# Fitting a helical minibinder to the loops of MutT

The site on the mutator protein MutT from Pseudomonadota posed a mixed chemical problem. Small nonpolar side chains and exposed backbone lay among charged residues, many of them in loops. A binder had to cover the greasy parts without stranding the polar groups beside them.

Target sequence: MGRLAKEAVLLTTSSPPSDFANAPRPIVATIAAVFQDGKVLLVRRANPPDVGHWGFPGGKVDRGERIEAAAVRELMEETGLEGEALKVFTAVDVFDHADDGSLRQHYVLVAVLCRRISGTPVAGDDALEARWFDLEELEDASLALSLDVADVARQAARLARDYAGGAG

Starting binder, 72 residues: MDIYELYDKLMAKDKLTKAEKKALKKVSNAIWVEGYLERKGYSEEFFKDLREAYKKHLDKLAEKFYKEVYEQ

Predicted starting complex, target first:
């Protein structure tokens, strides 16, 4: 039993690890929108902001990494799905505020429509759960969604129909 | 073994392999988030559900990284 480490964590200082610390500039990240049988893939967040809320699989773009590659990589890391990027289609801001109201981090999330190549979703290290949702489920006020998730999902669904109708 | 025991094992080492550095980072972040969740304005119903989900998450991380680092 790691009692000393547990007690130290419960008395945790206000200083977060570097992954959660204040950043001087916006951080570019990607999110992947994936559909199967008319359902969209979401993950339940394990990290701030919005821990426990459902959102798209995604994460930070590495230095020198193309946005589409980042989306596919994060999709694999967070859900185990192999995917193929189809189209960058929107971007959203996510503002993470500290308890005193100050801005801790500002993310610019670039949304990428992806096609599933293989795999069944299993939550990775940075997600609590991974699940397929009907778009109608995203209208349920009792479902804890990160901001803009329902709107981005609707945009992605419209775009996915264009690719399905035109991809042949 | 639980995630705090894994944390203690990794912190006790003078030098870490690449796999151990990855494990320590993931474990440290998850433990910090657990402390962060202490009632940040969540409803009691949501927090009870989140606490249970996060406990399962910590157990899963501990098992995964223990196997990756010590059991191959």
């Amino acid at each position: 039993m790691g009692r000393l480490a547990k007690e130290a964590v419960l008395l945790t200082t206000s200083s977060p690890p570097s992954d959660f610390a204040n950043a001087p500039r916006p951080i570019v990240a990607t999110i992947a929108a994936v559909f199967q049988d008319g359902k969209v893939l979401l993950v339940r967040r394990a990290n701030p902001p919005d821990v426990g809320h459902w959102g798209f699989p995604g994460g930070k773009v590495d230095r020198g990494e193309r946005i589409e590659a980042a989306a596919v990589r994060e999709l694999m890391e967070e859900t185990g799905l192999e995917g193929e990027a189809l189209k960058v289609f929107t971007a959203v801001d996510v503002f993470d505020h500290a308890d005193d109201g100050s801005l801790r981090q500002h993310y610019v999330l670039v949304a990428v429509l992806c096609r599933r190549i293989s795999g069944t979703p299993v939550a990775g290290d940075d997600a609590l759960e991974a699940r397929w949702f009907d778009l109608e489920e995203l209208e349920d006020a009792s479902l804890a969604l990160s901001l803009d998730v329902a709107d981005v999902a609707r945009q992605a669904a419209r775009l996915a129909r264009d690719y399905a109708g035109g991809a042949g | 073994m639980d995630i705090y025991e894994l944390y203690d094992k990794l912190m006790a080492k003078d030098k870490l392999t690449k796999a151990e550095k990855k494990a320590l980072k993931k474990v440290s972040n998850a433990i910090w988030v657990e402390g962060y969740l202490e009632r940040k304005g969540y409803s009691e119903e949501f927090f009870k559900d989140l606490r249970e989900a996060y406990k399962k998450h910590l157990d899963k991380l501990a098992e995964k990284f223990y196997k990756e680092v010590y059991e191959q």

All structures and binding effects described here came from computation, not experiment.

Binder helix 1 lay against the target's N-terminal segment, helix 2 crossed target Pro48 and Val51, and helix 3 ran from target Arg44 to Asp125. Each round edited the parent sequence, meaning the best design up to that point.

## The target's Val51 and Asp125 loops

Round 1 tried N29L/H57R/L61K. Binder Asn29 had grazed target Pro17 and Phe20, His57 had touched target Ala46 and Leu128 and hydrogen-bonded to the Asp125 backbone, and Leu61 had rested on that aspartate. Predicted affinity decreased sharply, and no reliable pose emerged. Arginine may have fitted poorly in the histidine's place, though no edit was tested alone.

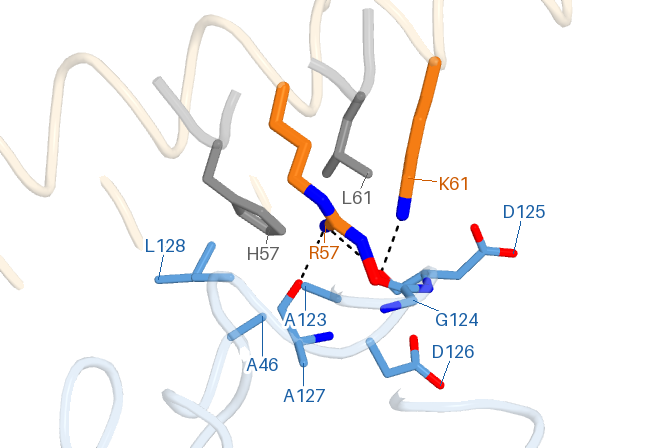
H57R and L61K near target Ala46, Asp125 and Leu128, with old side chains gray, new ones orange and target residues blue. These views use one predicted model apiece and draw its polar contacts as dashes; only those that persist from model to model count as bonds in the text.

Round 2 made L37I in helix 2, where the leucine had contacted target Val51. Predicted affinity increased greatly, and this variant became the parent sequence. Ile37 kept the contact, and binder Tyr36 now reached the same valine. Branching nearer the backbone probably let the helix settle more snugly around this small hydrophobic group.

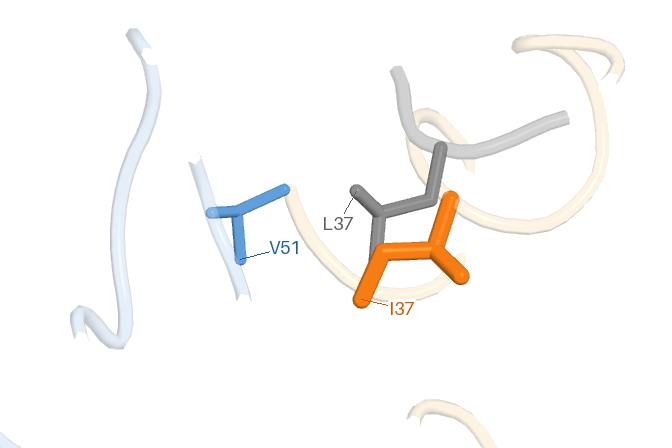
L37I beside target Val51.

In round 3, F65Y added a hydroxyl to a ring lying against target Asp125. The edit was predicted to be neutral and was not kept. Tyr65 hydrogen-bonded to the aspartate, but binder Tyr54 lost its bond to the target Ala46 backbone, so gain and loss may have cancelled.

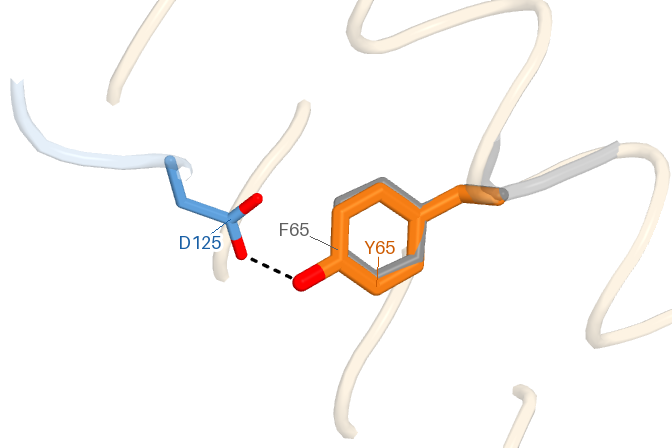
F65Y beside target Asp125, with the old binder overlaid on the new pose.

## Around target Arg44 and Val51

Round 4 used D49E to lengthen the helix 3 residue that formed a salt bridge with target Arg44. Predicted affinity decreased. The bridge survived, but Glu49 lay near target Glu129, suggesting charge repulsion. Some helix 1 contacts also disappeared.

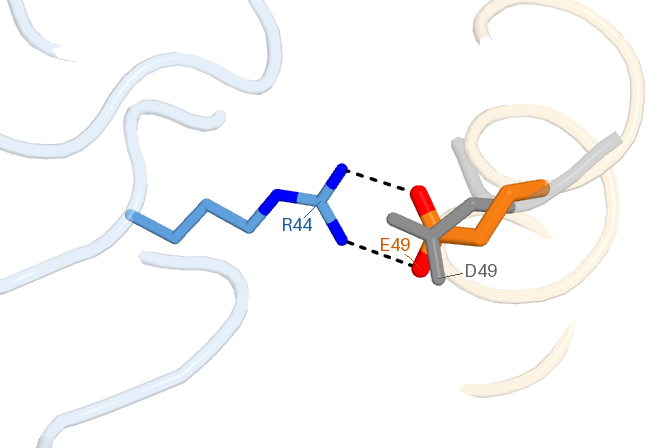
D49E beside target Arg44.

Round 5 placed Y42N in a binder loop, where the tyrosine had only brushed target Val51. This was predicted to be strongly deleterious. Asn42 made no lasting contact, and binder Glu34 lost its salt bridge to target Lys6. The contacts hardly explained so large an effect; perhaps the ring supported the binder's own loop.

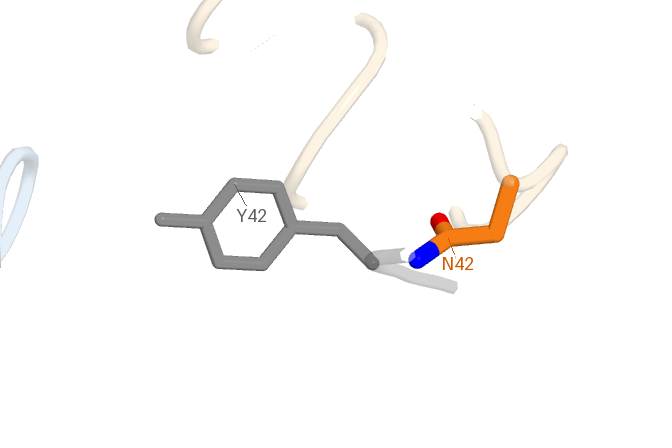
Y42N, with the old binder overlaid on the new pose and no target residue near enough to draw.

Round 6 combined V33I/R39S/L50M. On the target, binder Val33 had touched Pro48, Arg39 had skimmed Leu10, and Leu50 had covered Val51 and Gly52. A large decrease in predicted affinity followed. Ile33 added target Asn47 and Val51, Met50 kept the leucine's partners, and Ser39 had none. Binder Glu34 lost its bridge and Tyr54 left target Ala46, so the reshaped side chains may have displaced their neighbours.

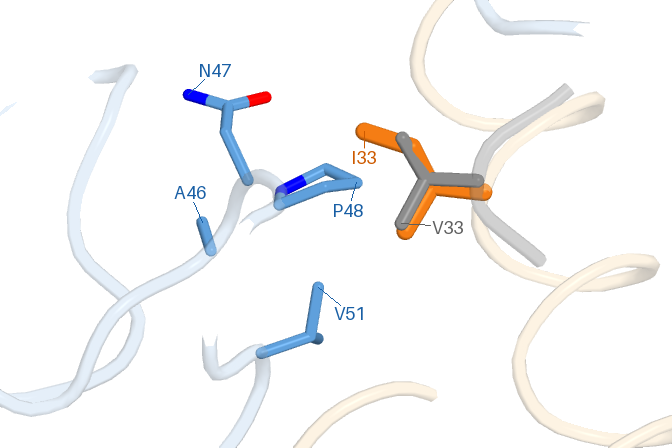
V33I among target Ala46, Asn47, Pro48 and Val51.

## The target's N-terminal segment and central loop

Round 7, Y7F, removed the hydroxyl from a helix 1 ring touching target Ala5 and Val9. Predicted affinity was essentially unchanged, and the parent sequence stayed. Phe7 held both contacts, suggesting that the hydroxyl contributed little.

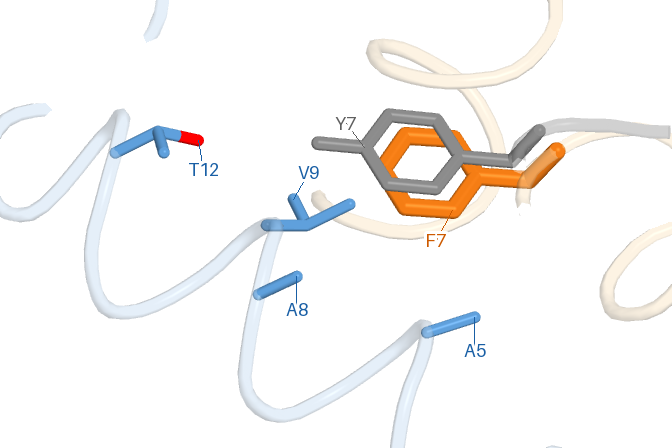
Y7F near target Ala5, Ala8, Val9 and Thr12.

Round 8 introduced E34D/L50G/Y54V. Binder Glu34 had paired with target Lys6, Leu50 had covered target Val51 and Gly52, and Tyr54 had spanned target Ala46 and Leu128. The set was predicted to be highly deleterious, with no dependable pose. Shortening all three probably removed packing and the tyrosine's hydrogen bond, and glycine could also have loosened helix 3.

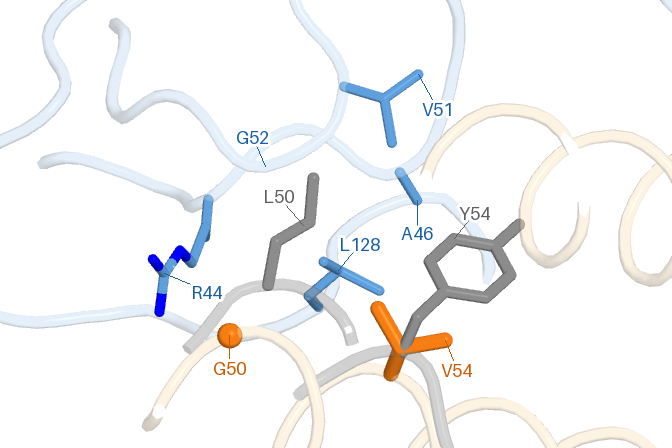
Y54V and L50G near target Ala46, Val51, Gly52 and Leu128.

In round 9, D8E extended a side chain resting on target Ala5. It was predicted to be neutral and was left behind. Glu8 touched target Val9 instead, and other contacts rearranged in what seemed an even exchange.

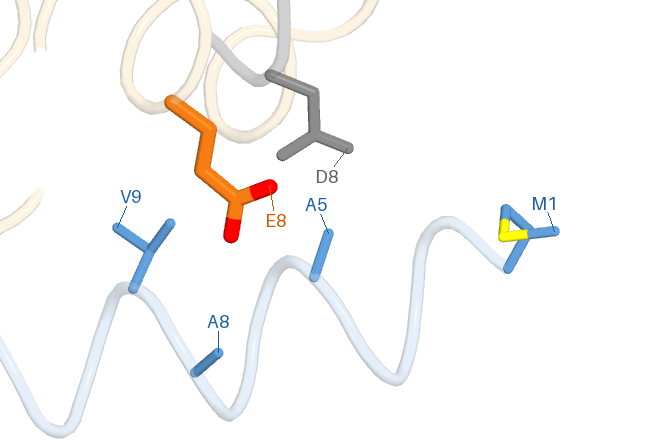
D8E near target Met1, Ala5, Ala8 and Val9.

Round 10 tested Y4M/K26G/Y42E. Binder Tyr4 had touched target Gly2 and Lys6, Lys26 had formed a salt bridge with target Asp126, and Tyr42 had grazed target Val51. Predicted affinity decreased steeply. Met4 met target Arg3 and Lys6, while Gly26 and Glu42 had no stable partners. The lost bridge may have mattered, although replacing Tyr42 alone had already been costly.

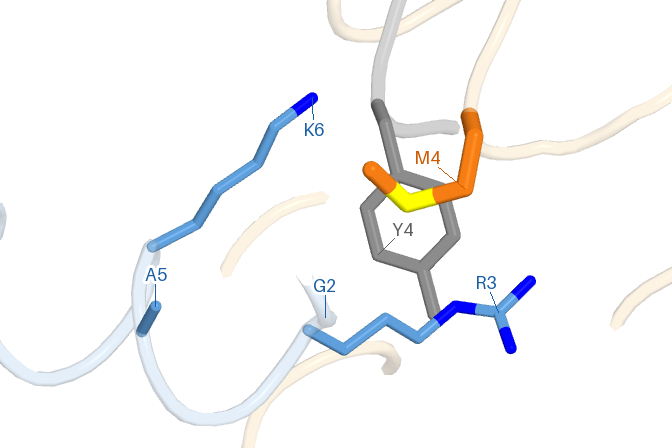
Y4M near target Gly2, Arg3, Ala5 and Lys6.

## The contact faces of binder helices 2 and 3

Round 11 made F46L/D49M/L61W. Binder Phe46 had lain on target Gly52 and His53, Asp49 had paired with target Arg44, and Leu61 had touched target Asp125. The combination was predicted to be strongly deleterious and could not be placed with confidence. Methionine could not form the salt bridge, and tryptophan may have crowded the target's Asp125 loop.

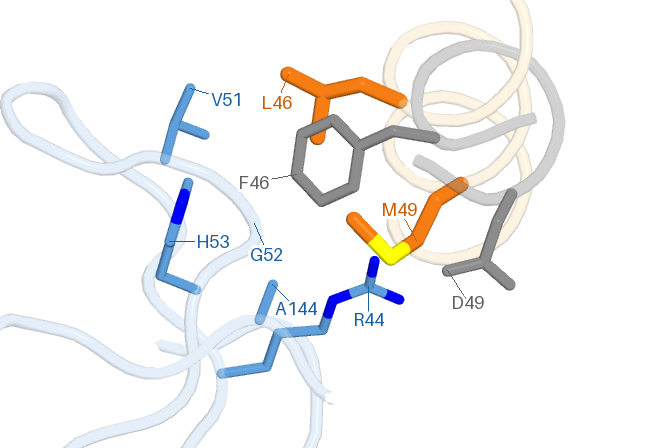
F46L and D49M near target Arg44, Gly52 and His53, with the variant overlaid on the earlier pose.

Round 12 brought W32T/Y36V/L50Q. Binder Trp32 had covered target Ser15, Pro16, Pro17 and Phe20, while binder Tyr36 and Leu50 had flanked target Val51. Predicted affinity decreased greatly, and the pose was uncertain. Removing two rings and making a leucine position polar plausibly stripped away too much hydrophobic surface.

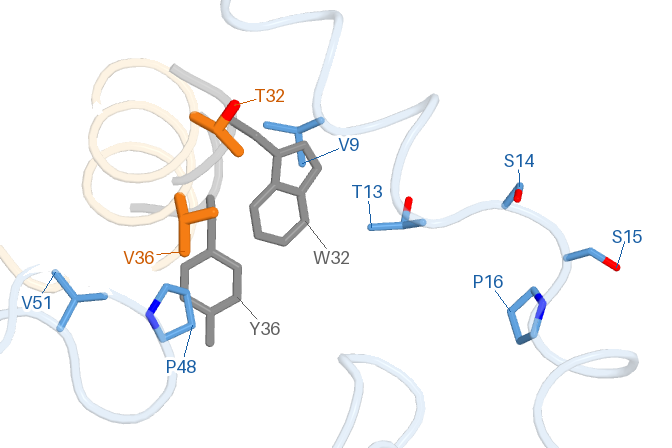
W32T and Y36V near target Ser15, Pro16, Pro48 and Val51.

Round 13 changed helix 3 with A53R/H57L/K64N. Binder Ala53 had lightly touched target Arg44, Leu128 and Glu129, while His57 and Lys64 had held target Asp125 by a backbone hydrogen bond and a salt bridge, respectively. These edits were predicted to be severely deleterious, leaving no trustworthy pose. Neither interaction could survive those replacements, a likely cost, and the new arginine may have repelled target Arg44.

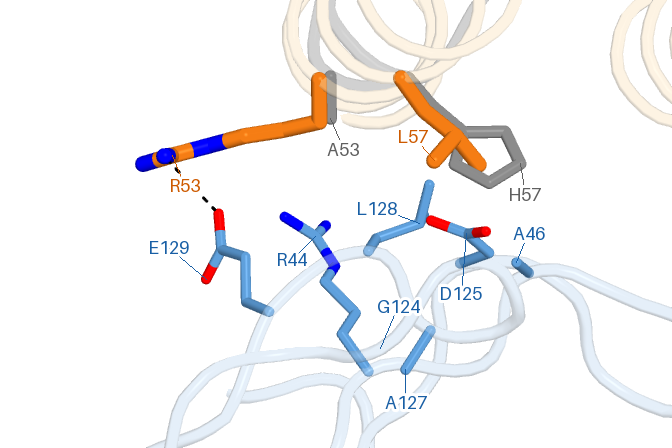
H57L and A53R near target Arg44, Asp125, Leu128 and Glu129.

Round 14 tried N29L/I37L/Y42V. In the parent sequence, Asn29 had hydrogen-bonded to target Asn47, with Ile37 against target Val51 and Tyr42 at its fringe. Predicted affinity decreased sharply. The binder shifted: Leu29 touched target Phe20 and Asn47 without the hydrogen bond, and Leu37 and Val42 made no consistent contact. A looser hold on the valine would agree with rounds 2 and 5.

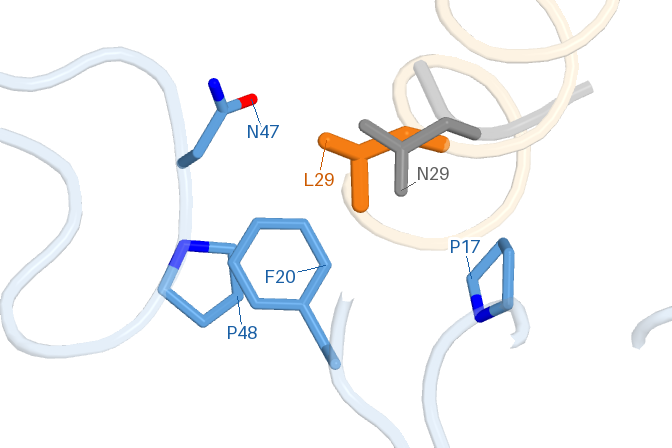
N29L near target Pro17, Phe20, Asn47 and Pro48.

Round 15 combined D8F/V33I/K64N, at positions that had contacted target Ala5, Pro48 and Asp125, respectively. The result was a decrease in predicted affinity. Phe8 added target Ala8 and Val9, and Ile33 added target Asn47, but Asn64 scarcely reached the aspartate and binder Asn29 lost its hydrogen bond. Extra packing apparently failed to repay the polar losses.

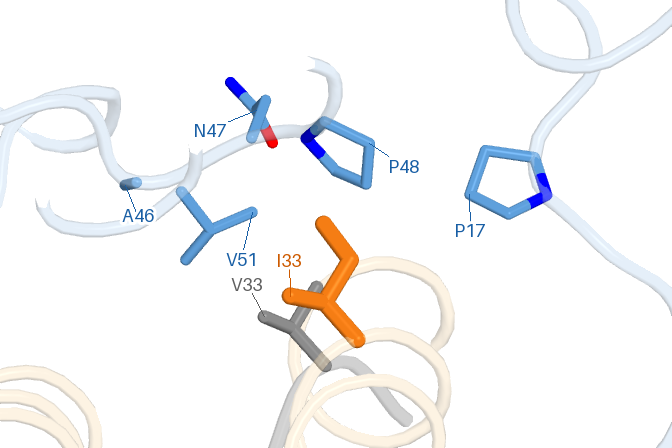
V33I near target Pro17, Asn47, Pro48 and Val51.

## Binder helix 1 and the edges of the site

Round 16 applied D2I/Y4W/Y7F. Binder Asp2 had skimmed target Gly2, and the two tyrosines had covered target Gly2, Ala5, Lys6 and Val9. The set was predicted to be strongly deleterious. Ile2 found no steady partner, both new rings moved to target Leu10, and binder Ile31 and Glu34 left target Lys6. Since Y7F alone had been neutral, the other edits or their combination were probably responsible.

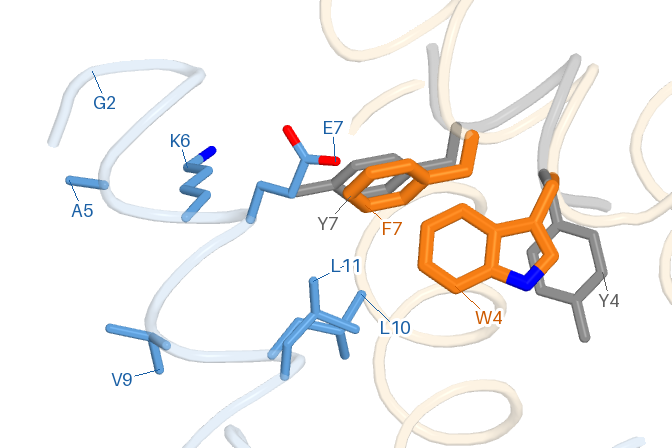
Y4W and Y7F near target Ala5, Lys6, Val9 and Leu10.

Round 17 tested Y4W/W32S/D49W. Binder Tyr4 had touched target Gly2 and Lys6, Trp32 had covered the stretch around target Pro16, and Asp49 had paired with target Arg44. Predicted affinity decreased greatly, and no convincing pose was found. Losing a broad ring and a salt bridge together was a plausible cause.

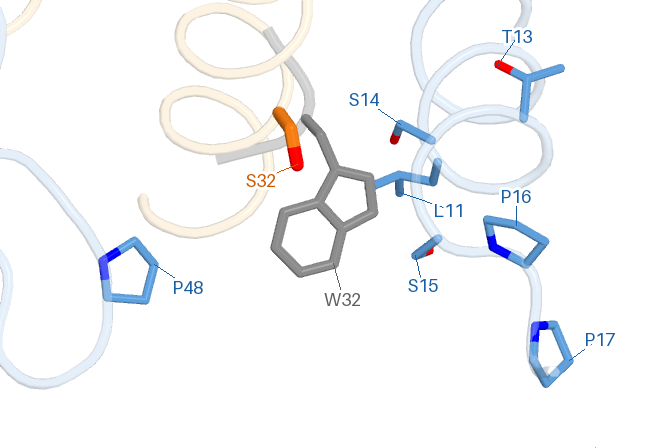
W32S near target Ser15, Pro16, Pro17 and Pro48.

Round 18 made Y4F/F46K/A53T. Binder Tyr4 had touched target Gly2 and Lys6, Phe46 had lain on target Gly52 and His53, and Ala53 had just reached target Arg44, Leu128 and Glu129. The set was predicted to be beneficial and became the parent sequence. Phe4 had no stable contact, Lys46 rested on target Ala144, and Thr53 packed against target Leu128 and Glu129. Binder Phe47 took over target Gly52 and His53, and binder Tyr42 settled onto target Val51. This closer central fit may have outweighed contacts lost at target Lys6 and Val9, but no single edit could be credited.

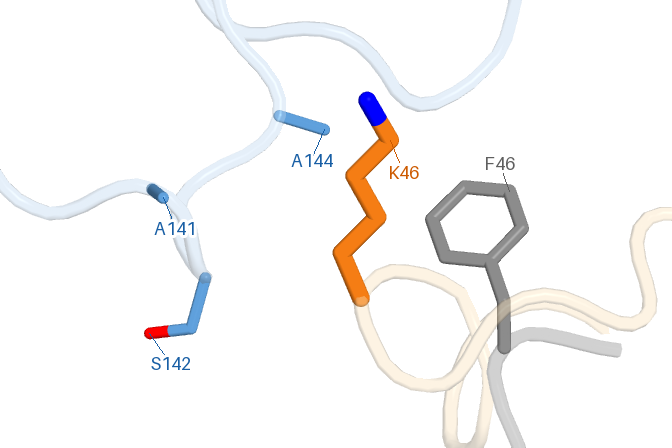
F46K near target Ala141, Ser142 and Ala144, with the old binder overlaid on the new pose.

## The whole interface

The best design carried Y4F/L37I/F46K/A53T, with a large increase in predicted affinity over the start and a confidently modelled interface.

Its sequence: MDIFELYDKLMAKDKLTKAEKKALKKVSNAIWVEGYIERKGYSEEKFKDLRETYKKHLDKLAEKFYKEVYEQ

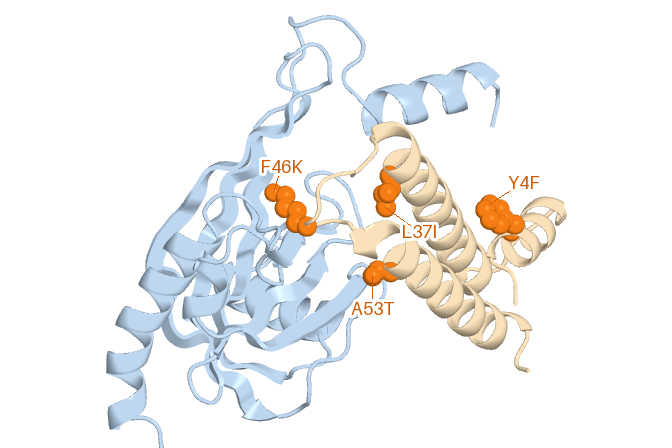
The final complex, with the target pale blue, the binder pale orange and side chains that differ from the start as orange spheres.

The predictions favored a close nonpolar fit around target Pro48, Val51 and Gly52, supplied by binder Val33, Tyr36, Ile37, Tyr42, Phe47 and Leu50. Single edits gave the clearest support to isoleucine over leucine at 37 and tyrosine over asparagine at 42. Phe4, Lys46 and Thr53 were favored only as a group.

Around that patch, the preferred models matched charges: binder Lys26, Lys40 and Lys64 met target Asp126, Asp99 and Asp125, and a short acid at binder position 49 met target Arg44. Binder Asn29, Tyr54 and His57 hydrogen-bonded to target Asn47 and the backbones of Ala46 and Asp125, though their individual worth was never isolated.

The predictions gave no reward for small edits at binder positions 7, 8 and 65. They argued against lengthening the acid at 49 near target Glu129, and against combinations that shrank binder Trp32, Tyr36 or Tyr54, enlarged Val33, or gave up polar partners for extra hydrophobic bulk.